# A minibinder against a Catenibacterium Crp/Fnr family regulator

The site on this Crp/Fnr family transcriptional regulator from Catenibacterium posed a problem of mixed chemistry. Its mostly helical surface carried isoleucines, valines and leucines alongside histidines, glutamines and acidic residues. Burying nonpolar groups is generally favorable, while taking water from polar ones has a cost, and a binder here had to cover both kinds.

Target sequence: MKEIKDKLLIEKYSDSISSYVHLDNVSLQMFEFEKGELMIQPSFHFHSIYFLVKGSVNVYSIQADGRQFVTGVKKEIPILGDIEFVTKKKPHLFVEALENVVVLSIDTLRYEKELNEDVLFLHSVIHSCVDIIQSAQHEQNFMSLEEKVIAYMKYQCDDHILRRIEKTSEILHCSRRQLQRVLHELVEKDILTKLSKGVYCFKK

Starting minibinder, 74 residues: SEDRAYEDLKRLLRAIRRVARESGVEDPEYEAEAREFERRLERRDPDDYVEFLEAFARFYYDYARRILRHMARR

Backbone model:
Amino acid sequence: MKEIKDKLLIEKYSDSISSYVHLDNVSLQMFEFEKGELMIQPSFHFHSIYFLVKGSVNVYSIQADGRQFVTGVKKEIPILGDIEFVTKKKPHLFVEALENVVVLSIDTLRYEKELNEDVLFLHSVIHSCVDIIQSAQHEQNFMSLEEKVIAYMKYQCDDHILRRIEKTSEILHCSRRQLQRVLHELVEKDILTKLSKGVYCFKK
Amino acid sequence: SEDRAYEDLKRLLRAIRRVARESGVEDPEYEAEAREFERRLERRDPDDYVEFLEAFARFYYDYARRILRHMARR
Repeated sequence: MKEIKDKLLIEKYSDSISSYVHLDNVSLQMFEFEKGELMIQPSFHFHSIYFLVKGSVNVYSIQADGRQFVTGVKKEIPILGDIEFVTKKKPHLFVEALENVVVLSIDTLRYEKELNEDVLFLHSVIHSCVDIIQSAQHEQNFMSLEEKVIAYMKYQCDDHILRRIEKTSEILHCSRRQLQRVLHELVEKDILTKLSKGVYCFKK
Repeated sequence: SEDRAYEDLKRLLRAIRRVARESGVEDPEYEAEAREFERRLERRDPDDYVEFLEAFARFYYDYARRILRHMARR
């Protein structure tokens, strides 16, 4: 994390966030993150609101078995750290920079009162929360099925070959069309090979 | 306007309740609290809108965290 102290640049980007928060009574800092940097992580308390003004981030949790559960990238409302601010709890989710990222930051230990009295900000964080859970629901429906197909083939298919589209769709609790779409994508990614109609195996 | 703000909060409340239902994680205590917030929004009775909005945001995030934790399970 590198602080950017260029006042003209901070002022330029401050206009882009004025629709989410009143800036009259808070001070902004600007930070830059490199690709792969953890911006928020569960190990530590987080005492900032970040407004994402450049780049993209991945928001995810790590499950007990080591798998990532991806909630998606921020699309509509570019606010981070809002969960920790509202709940007063340590982060549960990782936020990782997918590329070079720039944020405008408000210190929540210093400006807690101003933020809690800001109606515009409070509406913005509630909208940000909805955006997160809807994105997670969408990602779960698609990416979860891809992982389910791979696990099913590895652990529940003899010889690691998927042979019965209808049966598989019932086992995985998805439509036949959803399953066929995922299988097509896995072939496009060179993860699977189509042996014949309705029959798939792992690519060598 | 004030009417627009209340209608927006009602819409957001319906959205999180719908996600909870569709994800199979409805919780009787959270749903009871959601119904109470809905009644308050319909009556437009908060004496202190900022205090109401803080409480609403706290409830909203607590329910959202529960939904996200369930989605992460197998």

All structures were computed, as was every verdict on whether an edit strengthened, weakened or preserved binding; nothing was measured. The binder met the target with its first and third helices. Each mutant was made from, and compared with, the best design so far, called the baseline.

## E22N

Binder Glu22, on helix 1, formed a hydrogen bond with target Gln137. According to the model, E22N likely diminished binding. Asn22 only grazed Gln137, and binder Leu68 lost contact with target Ile133. Asparagine can form hydrogen bonds, but it is shorter than glutamate and probably lacked the reach.

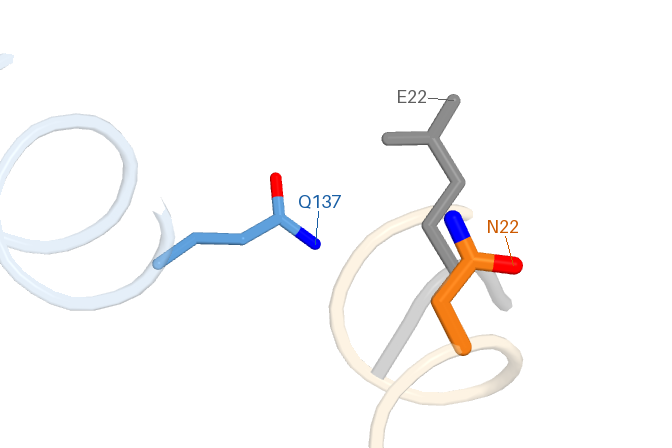
E22N beside target Gln137, with the old side chain gray, the new one orange and target residues blue. Only one of the repeated predictions is pictured each time, with dashes for its possible hydrogen bonds; the text goes by what most predictions agree on, which may be fewer bonds.

## R58T

Binder Arg58, on helix 3, brushed target Val86, Thr87 and Lys88. R58T yielded a binder predicted to grip the target about as firmly as the baseline. Thr58 kept a glancing contact with Val86, and binder Ala72 lost its backbone hydrogen bond to target Gln63. The arginine had apparently contributed little, and the edit was not kept.

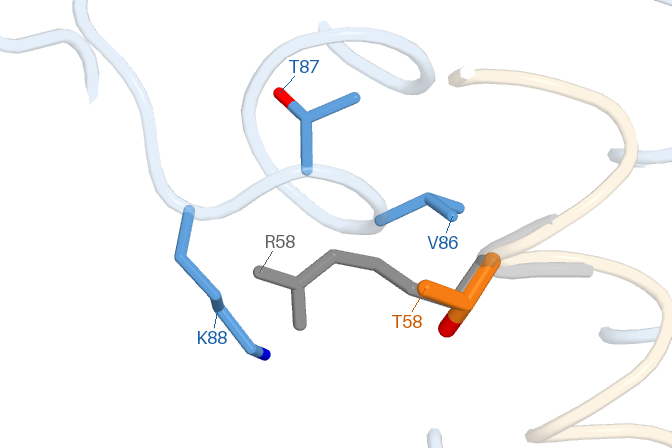
R58T with target Val86, Thr87 and Lys88.

## Y61D

Binder Tyr61, on helix 3, nestled among target Asp82, Ile83, Val86, Val125 and Cys129, hydrogen-bonding to Asp82 and the backbone of Val125. With Y61D, predicted binding came out far weaker than for the baseline. The mutant could not be placed reliably on the target. Aspartate presumably left the ring's space empty while bringing a negative charge toward Asp82.

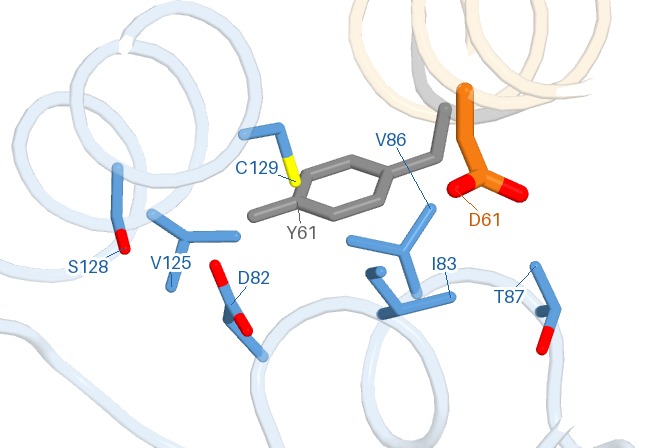
Y61D among target residues including Asp82, Ile83, Val86, Val125 and Cys129.

## E22L

This edit put a nonpolar side chain in place of binder Glu22, the hydrogen-bond partner of target Gln137. E22L left the design a weaker binder in the model. Leu22 hardly met Gln137, and its side chain could offer no hydrogen bond, a likely cause. Elsewhere, binder Arg58 bonded to the backbone of target Val86, and binder Ala64 replaced Leu68 against target Ile133.

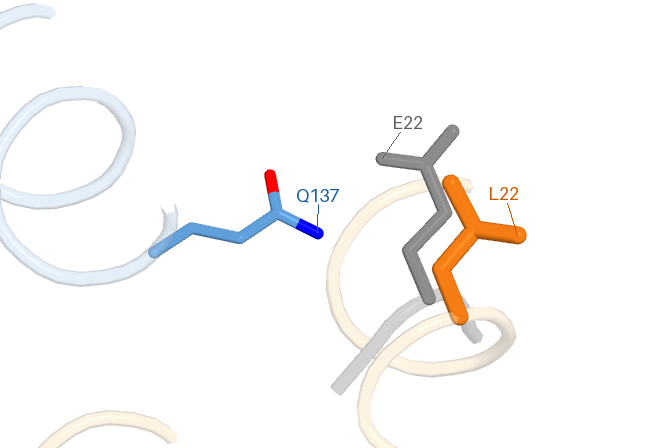
E22L beside target Gln137.

## L53H

Binder Leu53, on helix 3, lay against target Val119, Leu122 and His123. What L53H did, basically, was reduce predicted binding sharply. His53 still touched Val119 and Leu122 but not His123, which now hydrogen-bonded to binder Asp8 instead of binder Tyr49. A flat, polar ring probably fitted this largely nonpolar patch poorly.

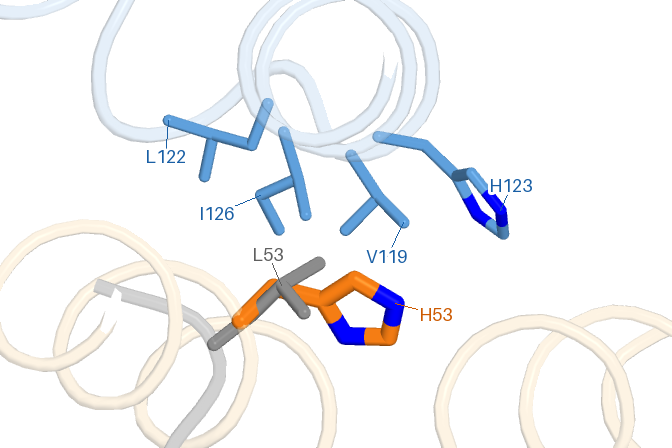
L53H with target Val119, Leu122, His123 and Ile126.

## D8P

Binder Asp8, on helix 1, made a hydrogen bond to target His127. From what the model said, D8P likely diminished binding severely. No trustworthy arrangement of the complex emerged. Proline removes the carboxylate and also lacks the backbone NH that a helix uses, so both the contact and the fold may have suffered.

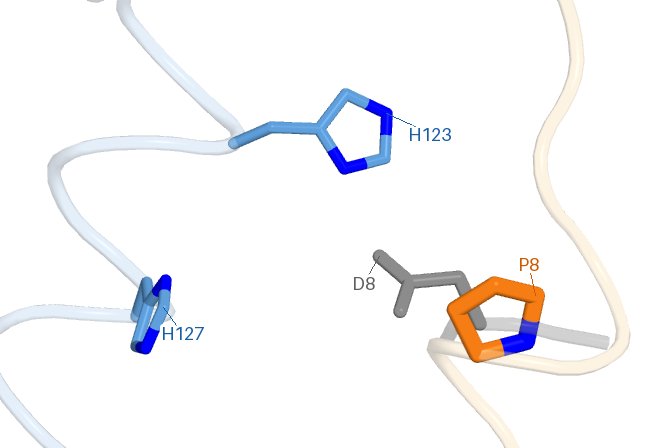
D8P with target His123 and His127.

## L68H

Binder Leu68, on helix 3, rested on target Ile132 and Ile133. L68H yielded a binder expected to hold the target far less firmly than the baseline. Its placement was too uncertain to read contacts from. Isoleucine side chains offer histidine's nitrogens no partners, which plausibly made the ring costly to bury.

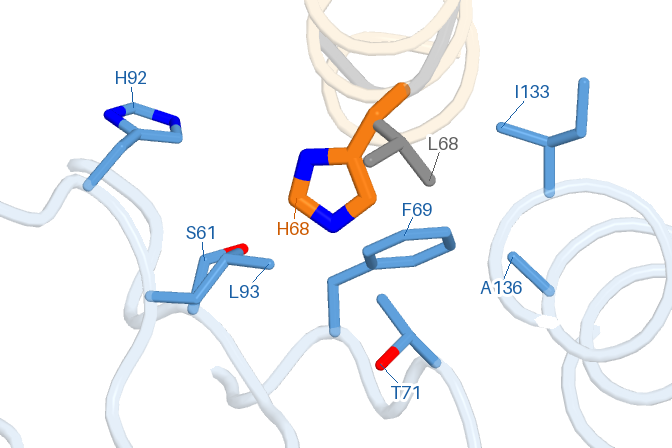
L68H laid onto the baseline's pose, with target residues including Phe69, Thr71, Ile133 and Ala136.

## R4E

Binder Arg4, early in helix 1, had no persistent contact with the target. With R4E, computed binding came out stronger than for the baseline, and this mutant became the new baseline. Glu4 had no regular partner either, and binder Ala72 lost its backbone hydrogen bond to target Gln63. The contacts did not explain the gain. An effect on overall charge or helix stability was possible, since acidic residues tend to suit a helix's amino end.

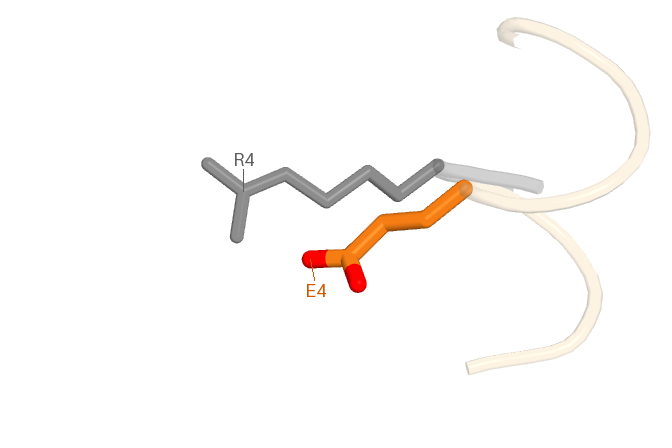
R4E, with no target residue close enough to be drawn.

## R65L

In the new baseline, binder Arg65 on helix 3 touched target Ile83 and His92, hydrogen-bonded to His92, and sat near the positive charge of target Lys89. R65L left the design a stronger predicted binder and was carried forward with R4E. Leu65 kept only the Ile83 contact, while binder Arg58 settled against target Thr87. Relief of charge repulsion probably outweighed the lost hydrogen bond.

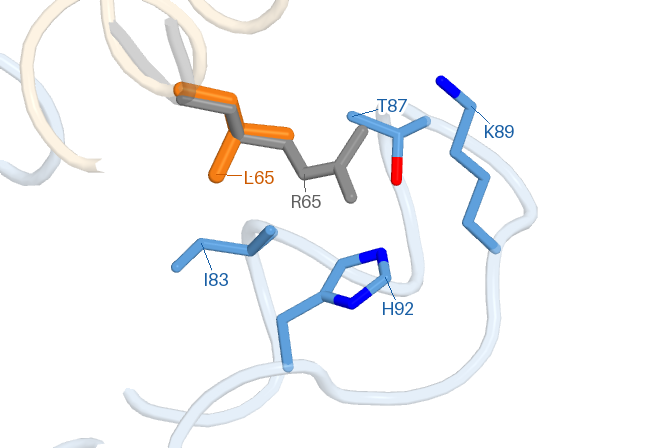
R65L with target Ile83, Thr87, Lys89 and His92.

## F56M

Binder Phe56, on helix 3, leaned on target Ile126. In essence, F56M left modelled binding as it was, and it was not kept. Met56 only skimmed Ile126, which gained binder Leu9 as a partner and lost binder Leu12. Among other shifts, binder Ile67 replaced Ile16 against target Ile133. These exchanges may have roughly cancelled.

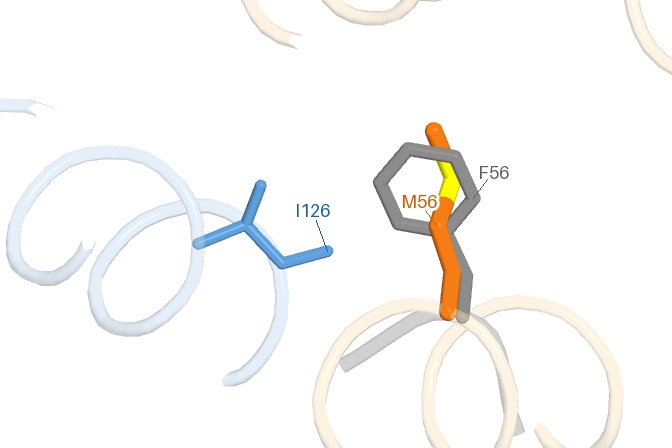
F56M beside target Ile126.

## I16W

Binder Ile16, on helix 1, contacted target Ile133. The model indicated that I16W likely diminished binding greatly. Trp16 reached both Val130 and Ile133 on the target, but other contacts rearranged: binder Leu12 left target Ile126, and binder Glu22 lost its bond to target Gln137. The bulky indole may have wedged helix 1 out of position, even as helix 3 picked up some contacts.

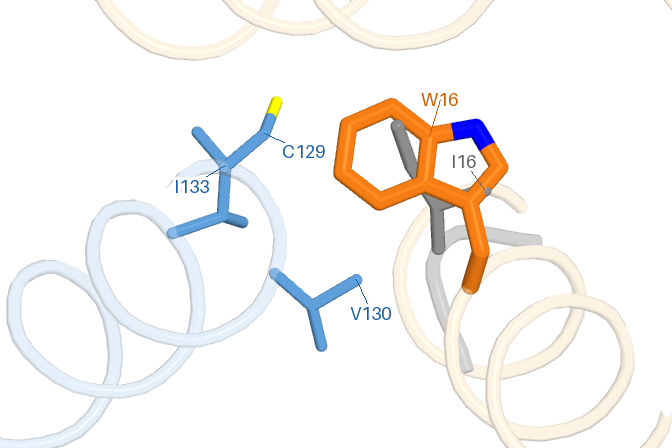
I16W with target Cys129, Val130 and Ile133.

## E54M

Binder Glu54, on helix 3, lay against target Asn116. E54M gave a binder computed to grip about as firmly as the baseline, which stayed unchanged. Met54 kept Asn116 and added target Leu122, but binder Val50 and Arg58 parted from target Glu117 and Thr87, respectively. The local gain was perhaps offset by those losses.

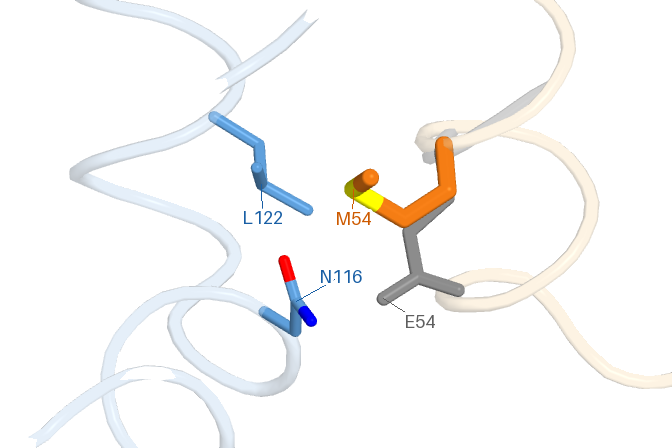
E54M with target Asn116 and Leu122.

## M71Q

Near the end of helix 3, binder Met71 touched target Phe69, Ala136, Gln137 and Gln140, with a backbone hydrogen bond to Gln140. With M71Q, binding came out far weaker in the prediction than for the baseline. Gln71 retained only the packing against Phe69 and Gln140, and binder Leu12 lost target Ile126. Glutamine is close to methionine in length, so its polarity was the likelier problem.

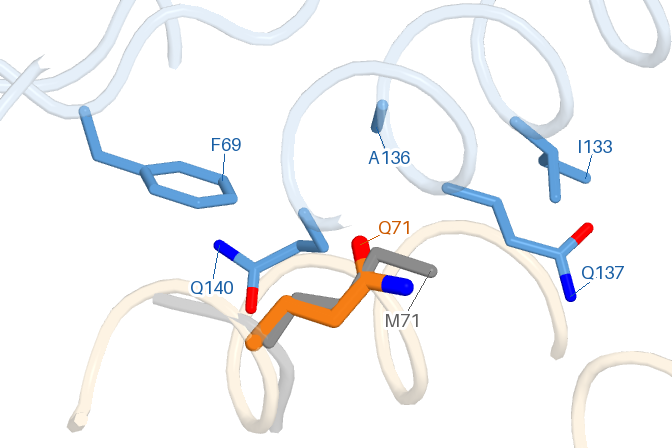
M71Q with target Phe69, Ile133, Ala136, Gln137 and Gln140.

## R58E

Binder Arg58 by now rested against target Val86 and Thr87. R58E left the design an about equally good binder in the model and was not adopted. Glu58 merely brushed Val86, and binder Val50 lost target Glu117. Together with R58T, this suggested that neither charge nor length mattered much here.

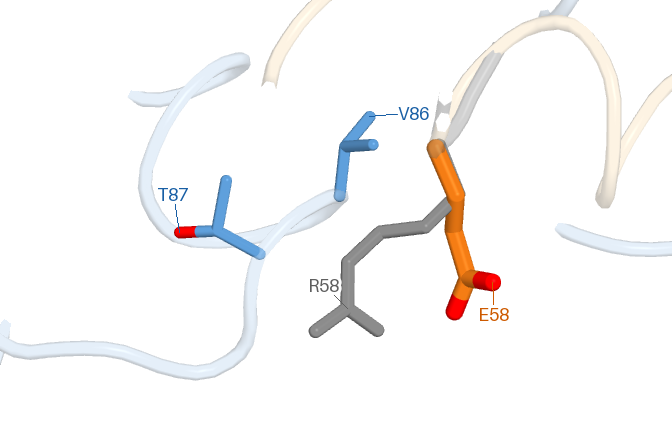
R58E with target Val86 and Thr87.

## D62M

Binder Asp62, on helix 3, scarcely reached target Thr87. What D62M did, basically, was leave predicted binding where it stood, so the baseline remained. Met62 lay against target Thr87 and Lys89, while binder Arg58 lost Thr87. One side chain seemed simply to have taken over from another.

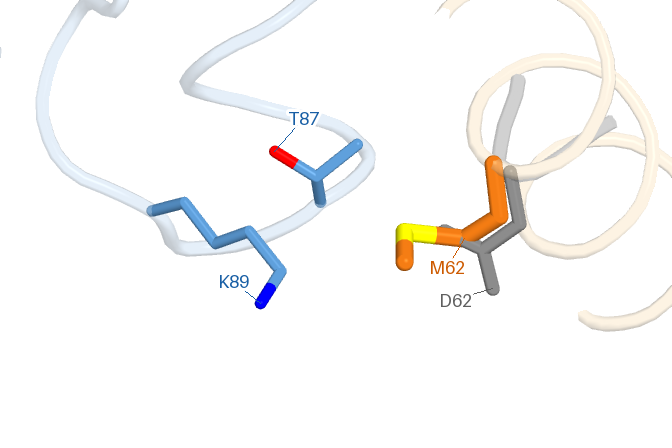
D62M with target Thr87 and Lys89.

## E22F

Here an aromatic ring replaced binder Glu22, still hydrogen-bonded to target Gln137 in the baseline. By the model's account, E22F likely diminished binding. Phe22 found no lasting target contact, and binder Leu12 lost target Ile126. Asparagine, leucine and phenylalanine had all given up the Gln137 bond, making its loss the simplest shared explanation.

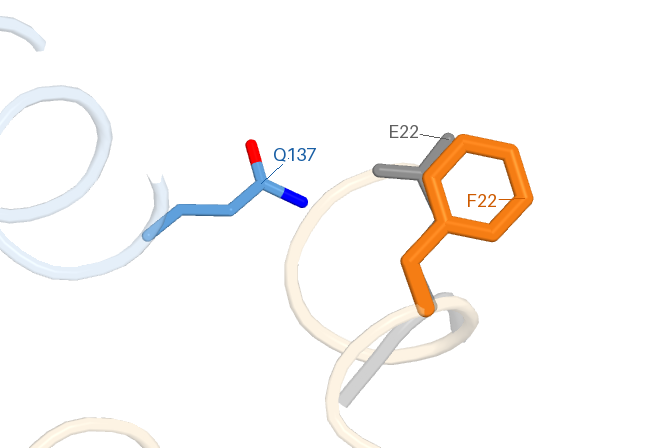
E22F beside target Gln137.

## Y60M

Binder Tyr60, on helix 3, covered target Ile126, Cys129 and Val130. Y60M yielded a binder predicted to grip the target more firmly than the baseline, and it was kept. Met60 touched only Ile126, but binder Leu9, Glu54 and Leu68 gained contacts with target Ile126, Leu122 and Thr71, respectively, while binder Val50 lost target Glu117. The slimmer, flexible side chain may have let the helices seat better.

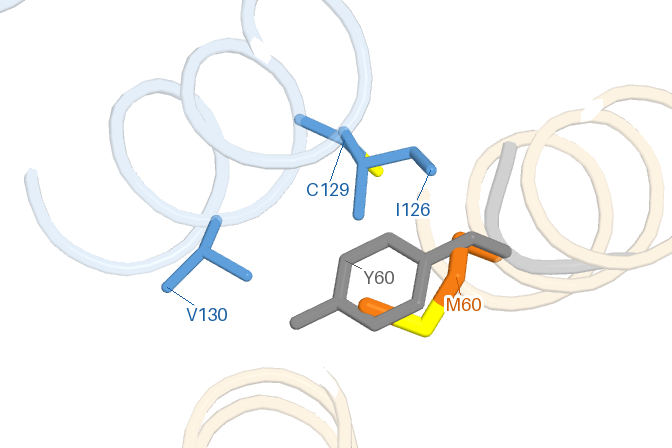
Y60M with target Ile126, Cys129 and Val130.

## R4E, R65L and Y60M together

The best design carried R4E, R65L and Y60M. Its predicted binding was far better than that of the start, and its interface was modelled with confidence.

Final sequence: SEDEAYEDLKRLLRAIRRVARESGVEDPEYEAEAREFERRLERRDPDDYVEFLEAFARFMYDYALRILRHMARR

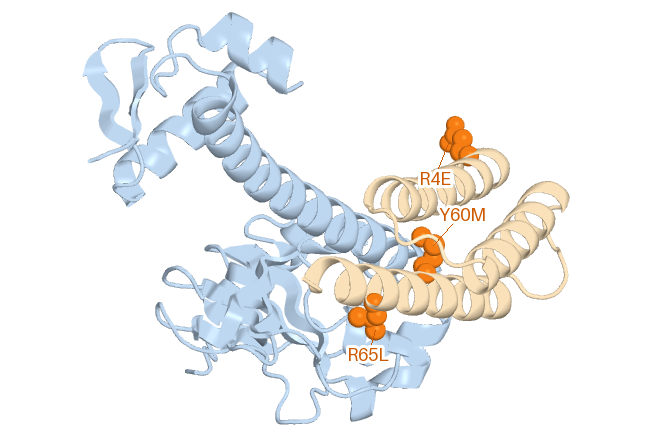
The whole final complex, with the target pale blue, the binder pale orange and side chains that differ from the start as orange spheres.

## What this target wanted from a binder

The predictions favored a largely nonpolar face along binder helix 3. Leu53 met target Val119 and Leu122, Leu68 met target Ile133, and Met71 met target Phe69 and Ala136. Binder Tyr61 combined an aromatic ring with hydrogen bonds to target Asp82 and the Val125 backbone. The polar or charged replacement tried at each of these positions was very costly.

On binder helix 1, the predictions favored keeping the acidic hydrogen-bond partners, Asp8 for target His127 and Glu22 for target Gln137. They also preferred leucine to arginine at binder position 65, near target Lys89, methionine to tyrosine at position 60, and glutamate to arginine at position 4, away from the contact surface. Binder positions 54, 56, 58 and 62 tolerated the edits tried, without clear benefit.

By these predictions, the things to avoid in the binder were proline at position 8, tryptophan's bulk at 16, a short or nonpolar side chain at 22, a positive charge at 65, and polar substitutes for the side chains at 53, 61, 68 and 71.